Reshaping a minibinder against 6-carboxy-5,6,7,8-tetrahydropterin synthase

The target is 6-carboxy-5,6,7,8-tetrahydropterin synthase from Clostridiaceae, or possibly one domain of it. Its sequence is: MSYLLECEESFDSSHFLKGHKGKCRNLHGHRWRIKYGLKANELIQSGSSEGMIIDFSDIKSLIKEYFKVYDHALILTDYKEETLTKEEKNFIQACEDMKFRIVHVPFRSTAENMSKFFFNELERVLSEKIPSKNFNVHYVTVYETPNNAATYGGIN

The starting design is a helical minibinder of 63 residues: NEDESEFARVLIMLLKEAYERFDGGDLSREEIRNFFKAAIEFFKSNGLDYEAEAFKRIYEEII

The two are predicted to dock like this:
């Protein structure tokens, strides 16, 4: 038996899926909602956070800080240069020249890939910032839109 | 099913960022012109003539 704490963060970013047959090959943006579950077998036994897995304000502040780099960013897959068109190369260079915040990822930025990536990133960050934590990331759900989401972890 | 909302969100984000950088002195007028030109050609190359025309109108009316 265990406890599950659920929280959500959001950020606005843009991306495109090169080679997609449909609309996603266009540059487009989302308000990405990142829902995450933290799982623990025990609650804090004393102090101001007694009866909690972790104080909501503490965890939300830490996770919000992690997601700041994605807010108002272009999420750009690291395509091999030889696979890019002239127009794609020029657009990417123009974004760099504009000093837009660009976050590079080594995978196609689908909701599924993003959910797995953020699962691993949140577990890493929480382990680094709270080395004595007695909870783990149980799942991450990434919502591209209100109706379209993908989850990594927590599924049996 | 929210195609215009998704395009509008990208447009608003890009315009806000370009304005803040230009107003703050981080970008020259030429750098902004080159961005719009590159974006328009990118949209056209993907068959996105509506998006390309929208960017062109905004560029011509504001910059």
């Amino acid at each position: 038996m265990s406890y599950l704490l659920e929280c959500e963060e959001s950020f606005d970013s843009s991306h495109f899926l090169k080679g997609h047959k449909g609309k996603c090959r266009n540059l487009h943006g989302h308000r990405w909602r990142i829902k995450y579950g933290l799982k623990a077998n025990e609650l804090i036994q004393s102090g101001s956070s007694e009866g909690m897995i972790i104080d909501f304000s503490d965890i939300k502040s830490l996770i919000k800080e992690y997601f700041k780099v994605y807010d108002h960013a272009l999420i750009l897959t690291d395509y091999k240069e030889e696979t890019l068109t002239k127009e794609e190369k020029n657009f990417i260079q123009a974004c760099e020249d504009m000093k837009f915040r660009i976050v590079h990822v080594p995978f196609r930025s689908t909701a599924e890939n993003m959910s797995k990536f953020f699962f691993n990133e949140l577990e890493r960050v929480l382990s680094e910032k709270i080395p004595s934590k007695n909870f783990n990331v149980h799942y991450v759900t990434v919502y591209e839109t209100p109706n379209n989401a993908a989850t990594y972890g927590g599924i049996n | 099913n929210e195609d215009e909302s998704e395009f509008a969100r990208v447009l608003i984000m890009l315009l806000k960022e370009a304005y803040e950088r230009f107003d703050g002195g981080d970008l020259s007028r030429e750098e902004i012109r080159n961005f719009f030109k590159a974006a328009i050609e990118f949209f056209k190359s993907n068959g996105l003539d509506y998006e390309a025309e929208a960017f062109k109108r905004i560029y011509e009316e504001i910059i």

The site spans target strands carrying His28 and Leu74, loops carrying Leu27 and Phe100, and a helical surface running from Glu87 to Met98. Every structure and binding outcome here is a computed prediction, with no measurement behind it. Each variant is built on the best design so far, called the template, and compared with it.

1. Is binding lower or higher after Val10→Lys + Ala18→Gly + Asn34→Lys + Phe35→Leu? Val10 rests against target Ser14, Leu27 and His28, and Phe35 against target Ala94, Met98 and Phe100; the other two only graze the site. Predicted binding is much lower, and the binder cannot be placed reliably. Burying a charge and shrinking a hydrophobic anchor are both plausible causes.

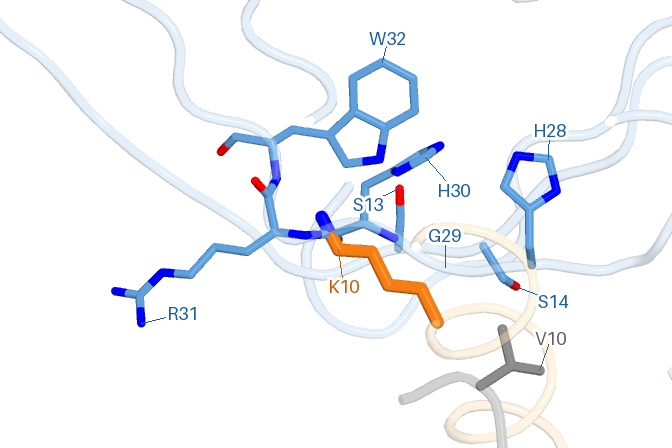
Val10→Lys, overlaid on the earlier pose near target Ser14 and His28, with the old side chain gray, the new one orange and target residues blue. These views use one predicted model apiece and draw its polar contacts as dashes; the description keeps to bonds found in a majority of the models.

2. What's the verdict on Glu17→Met + Ile32→Thr + Ser45→Ala? The original residues touch target Phe100, Met98 and Glu87, respectively. The prediction is unfavorable: weaker binding. No dependable pose emerges, so contacts cannot explain the loss.

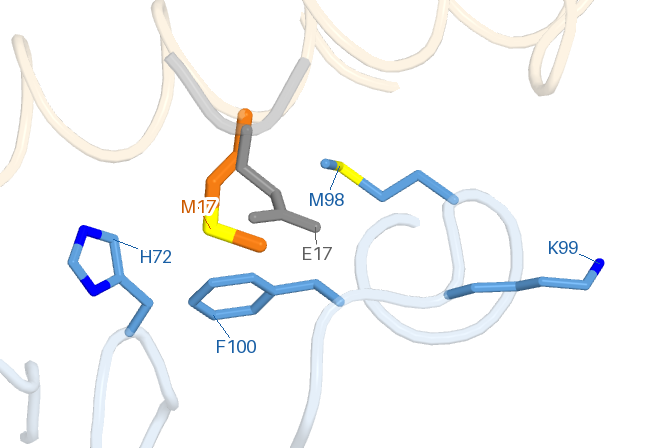
Glu17→Met beside target His72 and Phe100.

3. Does Arg21→Lys + Glu31→Tyr improve, impair or maintain binding? Arg21 hydrogen-bonds to the backbone of target Lys99, while Glu31 brushes target Asp97 and Met98. The pair is predicted to improve it and becomes the template. Tyr31 lies against Asp97, while Lys21 holds no steady contact. Removing a negative charge near Asp97 may be the benefit.

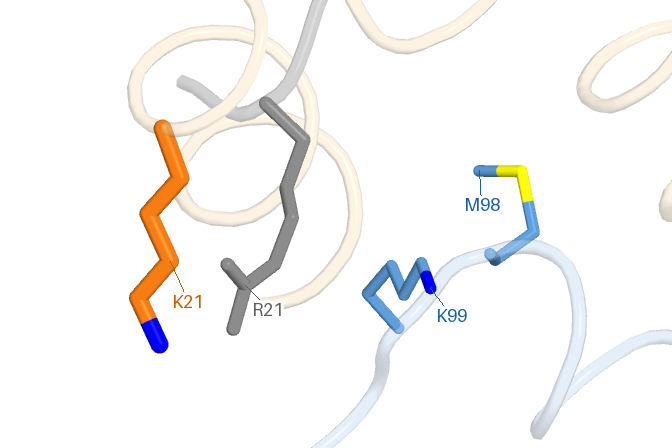
Arg21→Lys near target Met98 and Lys99.

4. Does Tyr31→Thr help or hurt? The tyrosine, on the second helix, leans on target Asp97. The replacement helps predicted binding and is kept. Threonine touches the same residue, so the contacts leave the gain unexplained, though a large ring seems unnecessary here.

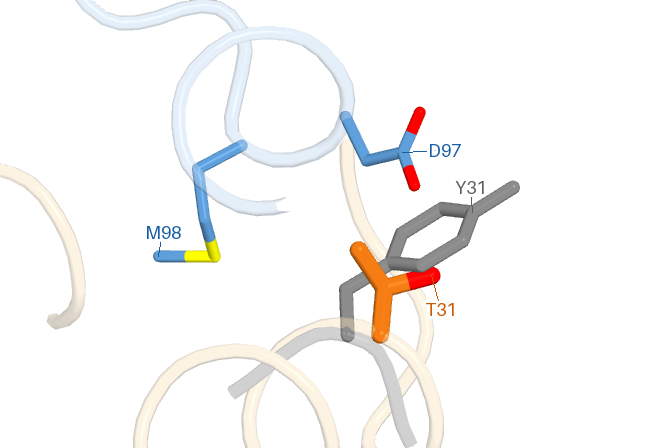
Tyr31→Thr beside target Asp97 and Met98.

5. Is binding lower or higher after Leu48→Val + Glu51→Lys? Loop residue Leu48 contacts target Asn26, which Glu51 only just reaches. Neither: computed binding is essentially the same, and the template stays. Val48 retains Asn26, and Lys51 hydrogen-bonds to the backbone of target Leu27, perhaps merely trading one bond to water for another to protein.

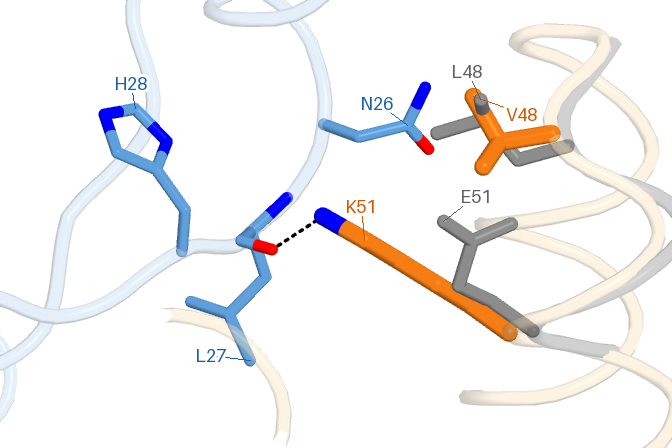
Leu48→Val + Glu51→Lys near target Asn26, Leu27 and His28.

6. What's the verdict on Asp3→Glu + Phe43→Leu? Asp3 forms a salt bridge with target Lys23, and Phe43 skims target Asn26 and Leu27. The prediction shows no real change, so neither is kept. Both new residues lack steady contacts, suggesting that the salt bridge contributes little.

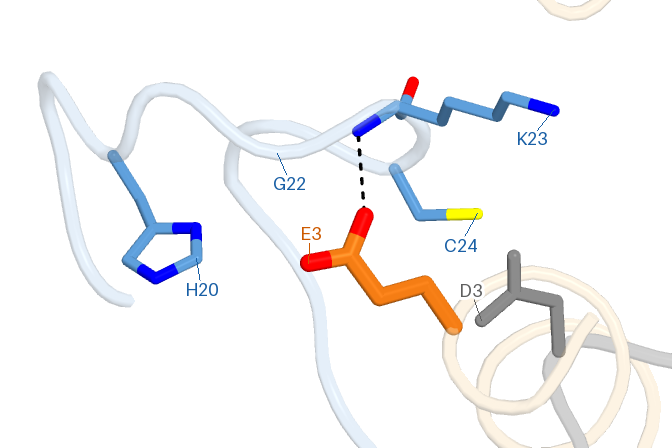
Asp3→Glu near target Lys23.

7. Does Asp23→Arg improve, impair or maintain binding? Asp23, on the first helix, has no lasting contact with the target. The replacement is expected to maintain binding and is left out. Arginine finds no partner either, which probably explains why reversing the charge matters so little.

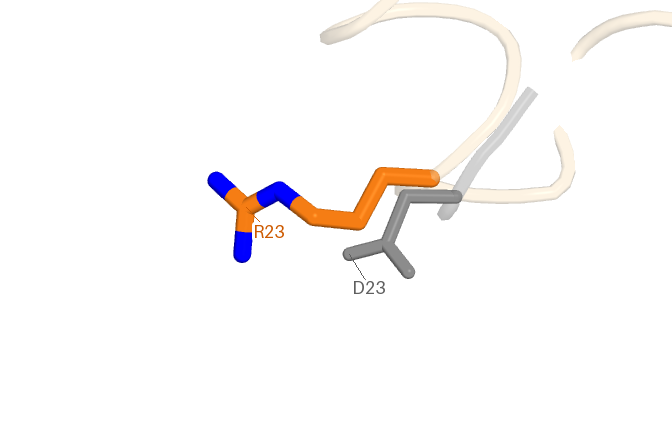
Asp23→Arg, with no target residue close enough to draw.

8. Does Arg9→Lys + Ala18→Gly + Leu27→Tyr help or hurt? Arg9 meets target His30, Ala18 grazes target Met98, and the binder's Leu27 covers target Met98 and Lys99. The set hurts predicted binding. Lys9 only brushes target Gly29, and Tyr27 hydrogen-bonds to the Met98 backbone while binder Ile32 loses its contact with Met98. Lost packing, or a helix loosened by glycine, could be responsible.

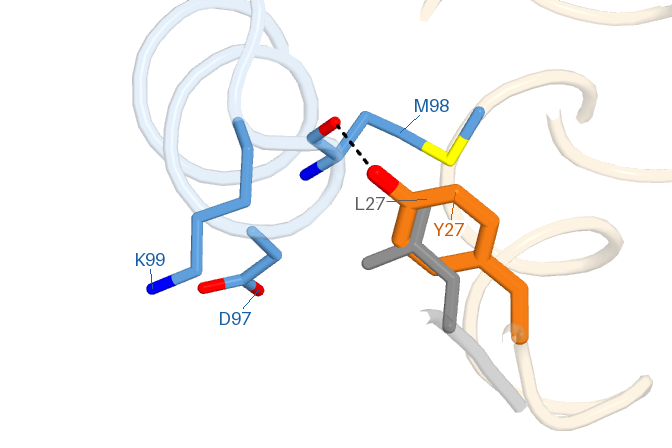
Leu27→Tyr beside target Met98 and Lys99.

9. Is binding lower or higher after Glu17→His? The glutamate sits against target Phe100. Modelled binding is essentially the same, and the template stands. His17 keeps that contact and hydrogen-bonds to the backbone of target Met98. This may be offset by binder Lys21 losing a bond to target Lys99, although that bond appears only in some models of the template.

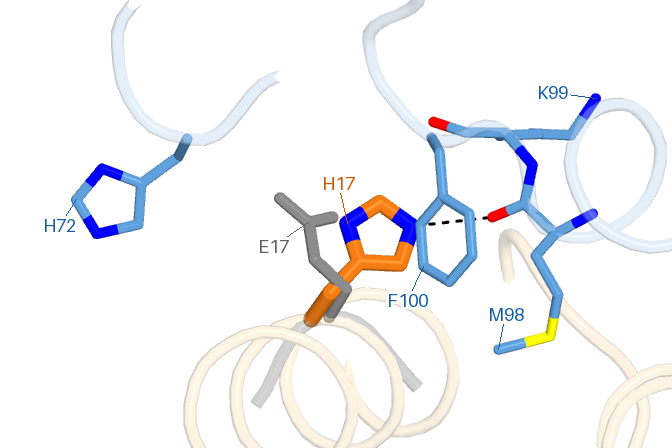
Glu17→His near target Met98, Lys99 and Phe100.

10. What's the verdict on Ala18→Ser + Leu27→Val + Ala38→Leu? Binder Ala18 and Leu27 lie by target Met98, and Ala38 meets target Asn90. Predicted binding hardly moves, and none is adopted. Leu38 adds target Ala94, while Val27 keeps Met98 but gives up target Lys99, so small gains and losses may cancel.

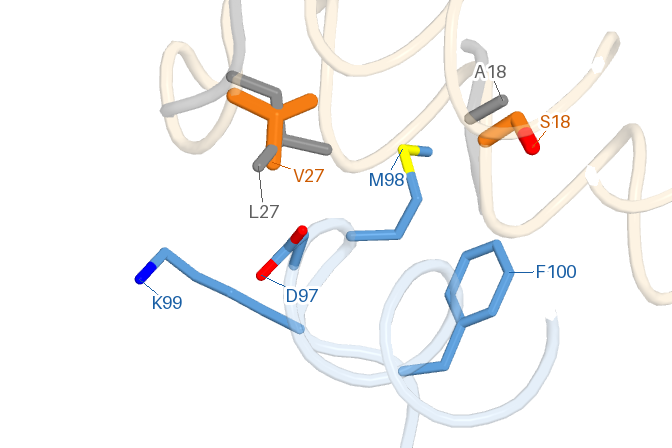
Leu27→Val + Ala18→Ser around target Met98 and Phe100.

11. Does Glu17→Met + Phe35→Gln + Leu48→Phe + Glu51→Asp improve, impair or maintain binding? Phe35 nestles among target Phe91, Ala94, Met98 and Phe100; Glu17 also touches Phe100, and the other two border target Asn26. The set is predicted to impair binding severely, leaving no trustworthy pose. Polar glutamine in a greasy patch is the likeliest cause, though it is not tested alone.

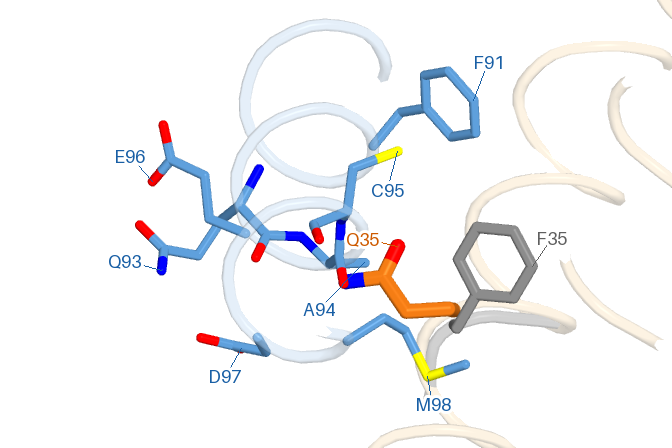
Phe35→Gln, overlaid on the earlier pose near target Phe91, Ala94 and Met98.

12. Does Val10→Ala + Glu17→Met + Leu27→Met + Leu48→Gln help or hurt? In order, the old residues touch the target at Leu27 and His28, at Phe100, at Met98 and Lys99, and at Asn26. The set helps predicted binding and becomes the template. Those contacts survive, Met17 adds target Leu74, and Gln48 hydrogen-bonds to the backbone of target Leu27. Binder Phe7 also reaches target Asn26 and His28. The smaller Ala10 may let the first helix settle closer, but the four share the credit.

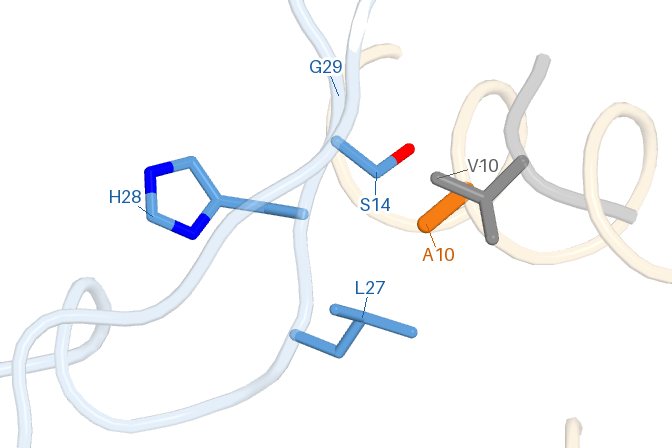
Val10→Ala beside target Ser14, Leu27 and His28.

13. Is binding lower or higher after Leu14→Phe + Ile32→Thr + Asn46→Lys? Leu14 contacts target Leu27, Leu74 and Phe91, Ile32 meets target Met98, and Asn46 skims target Asn26. Predicted binding is higher, and all three carry forward. Phe14 extends to target Cys95 and Phe100, while Lys46 forms a salt bridge with target Glu88 and hydrogen-bonds to the backbone of target Arg25. A fuller pocket and paired charges probably outweigh Thr32's fainter touch on Met98.

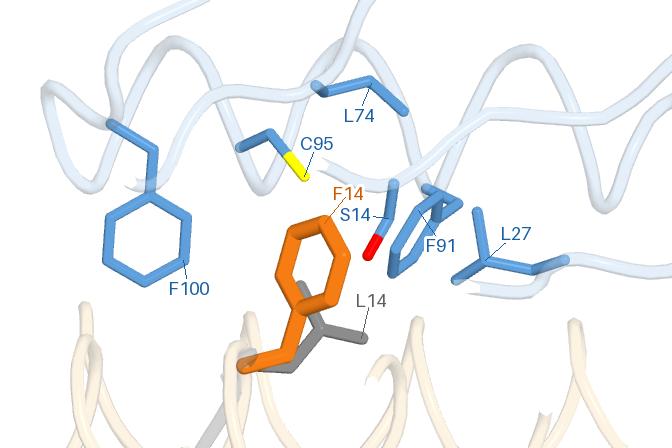
Leu14→Phe among target Leu27, Leu74, Phe91, Cys95 and Phe100.

14. What's the verdict on Phe7→Glu? The ring lies against target Lys23, Asn26 and His28. There is no real change in computed binding, so Phe7 stays. Glu7 retains only Asn26 but hydrogen-bonds to it, which may compensate on this polar surface.

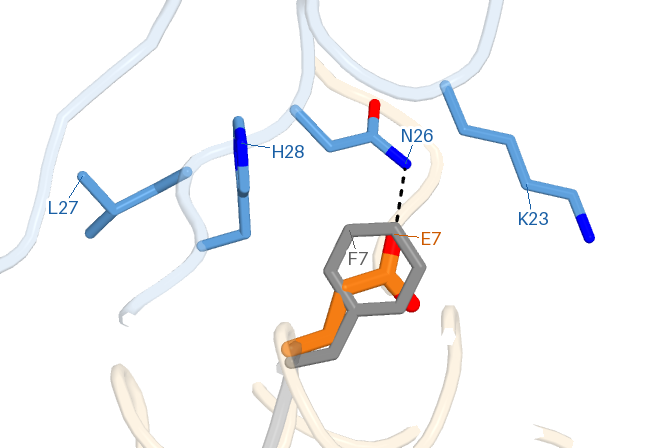
Phe7→Glu near target Lys23, Asn26 and His28.

15. Does Ala10→Arg + Phe42→Ser + Lys46→Glu improve, impair or maintain binding? Ala10 fits against target Leu27 and His28, Phe42 against target Phe16, Leu27, Glu88 and Phe91, and Lys46 pairs with Glu88. The set is expected to impair binding greatly. The pose shifts, Arg10 lands on target Gly29 and His30, and Ser42 scarcely reaches the surface. Glu46 pairs with target Arg25 but sits near the like-charged Glu88. Crowding, lost packing and repulsion may all contribute.

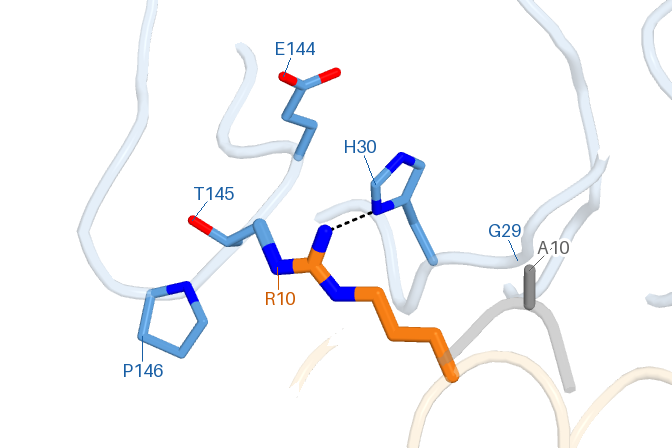
Ala10→Arg near target Gly29 and His30, with the old binder overlaid on the new pose.

16. Does Ser45→Ala help or hurt? The serine, on the second helix, touches target Glu87. Neither, according to the prediction, and the template is unchanged. Alanine makes the same contact, so the hydroxyl appears dispensable.

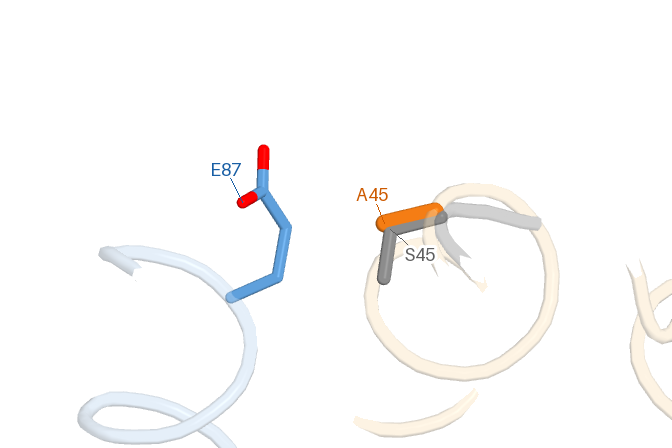
Ser45→Ala beside target Glu87.

17. Is binding lower or higher after Ser45→Ala + Ile62→Leu? Ser45 meets target Glu87, while Ile62, on the third helix, has no stable target partner. Predicted binding is about the same, and neither is retained. Ala45 keeps Glu87 and Leu62 stays off the interface, which likely explains the result.

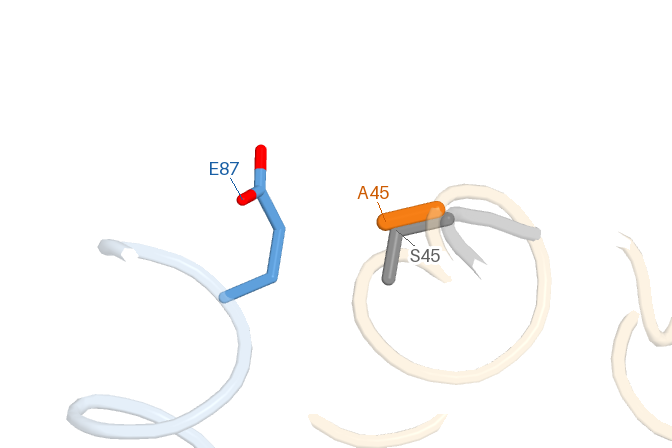
Ser45→Ala in this variant, next to target Glu87.

18. What's the verdict on Glu2→Asp + Glu6→Gln + Ala10→Asp + Phe42→Leu? Glu2 touches target Thr145, Glu6 and Ala10 line the target stretch from Leu27 to His30, and Phe42 lies against target Phe16 and Phe91, among others. The prediction is strongly unfavorable: much weaker binding. Asp10 gains hydrogen bonds to target Ser14, His28 and Gly29. However, Asp2 loses Thr145, Gln6 loses a backbone bond to Gly29, Leu42 misses Phe16, and binder Phe14 leaves target Leu74 and Cys95. The new bonds probably cannot repay a buried charge and looser packing.

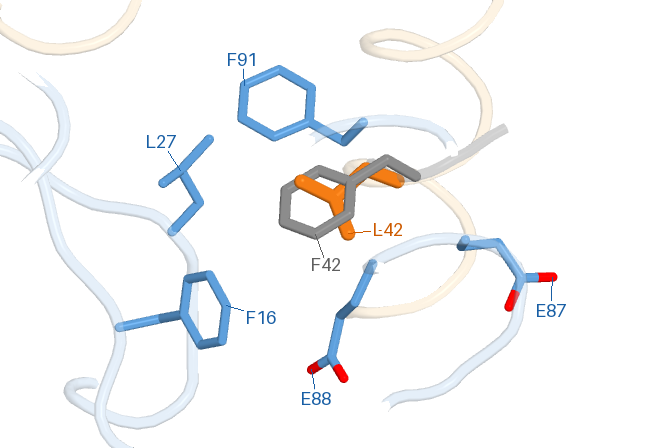
Phe42→Leu among target Phe16, Leu27, Glu88 and Phe91.

19. Does Asp3→Glu alone improve, impair or maintain binding? In this template Asp3 simply rests against target Lys23. The replacement is predicted to maintain binding and is not kept. Glu3 forms a salt bridge with Lys23, but such a pair near the chain's end is probably too exposed to matter much.

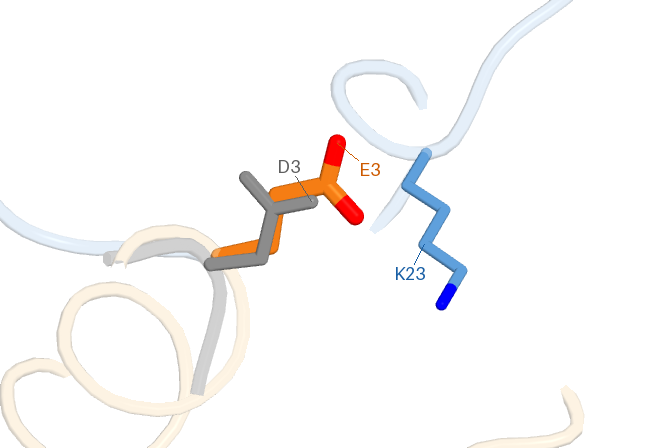
Asp3→Glu beside target Lys23.

The best design is variant 13, whose predicted binding is far better than the start's and whose interface is modelled with confidence. It carries Val10→Ala + Leu14→Phe + Glu17→Met + Arg21→Lys + Leu27→Met + Glu31→Thr + Ile32→Thr + Asn46→Lys + Leu48→Gln.

Its sequence is: NEDESEFARALIMFLKMAYEKFDGGDMSRETTRNFFKAAIEFFKSKGQDYEAEAFKRIYEEII

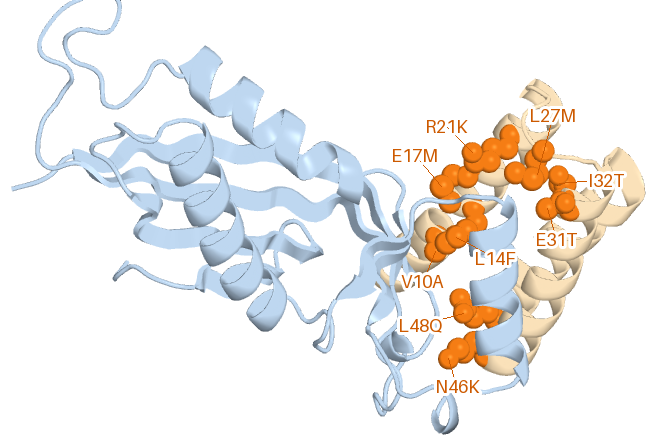
The final complex, with the target pale blue, the binder pale orange and side chains that differ from the start as orange spheres.

The predictions favor a hydrophobic center, with binder Phe14, Phe35 and Phe42 covering the patch around target Leu27, Phe91 and Phe100. Methionines at binder positions 17 and 27 flank it, and a small, uncharged residue at position 10 fits against target His28. At the rim, they favor binder Thr31 beside target Asp97, Lys46 paired with target Glu88, and Gln48 bonded to the target backbone. Only threonine's advantage over tyrosine is isolated; the other gains come in groups. Context matters too, since Met17 and Thr32 appear in both weaker and stronger predicted binders.

Binder positions 3, 7, 23, 45 and 62 tolerate the replacements tried. The changes to avoid are a charge at position 10 and loss of the ring at 35 or 42: every large predicted drop includes at least one of them, always alongside other replacements.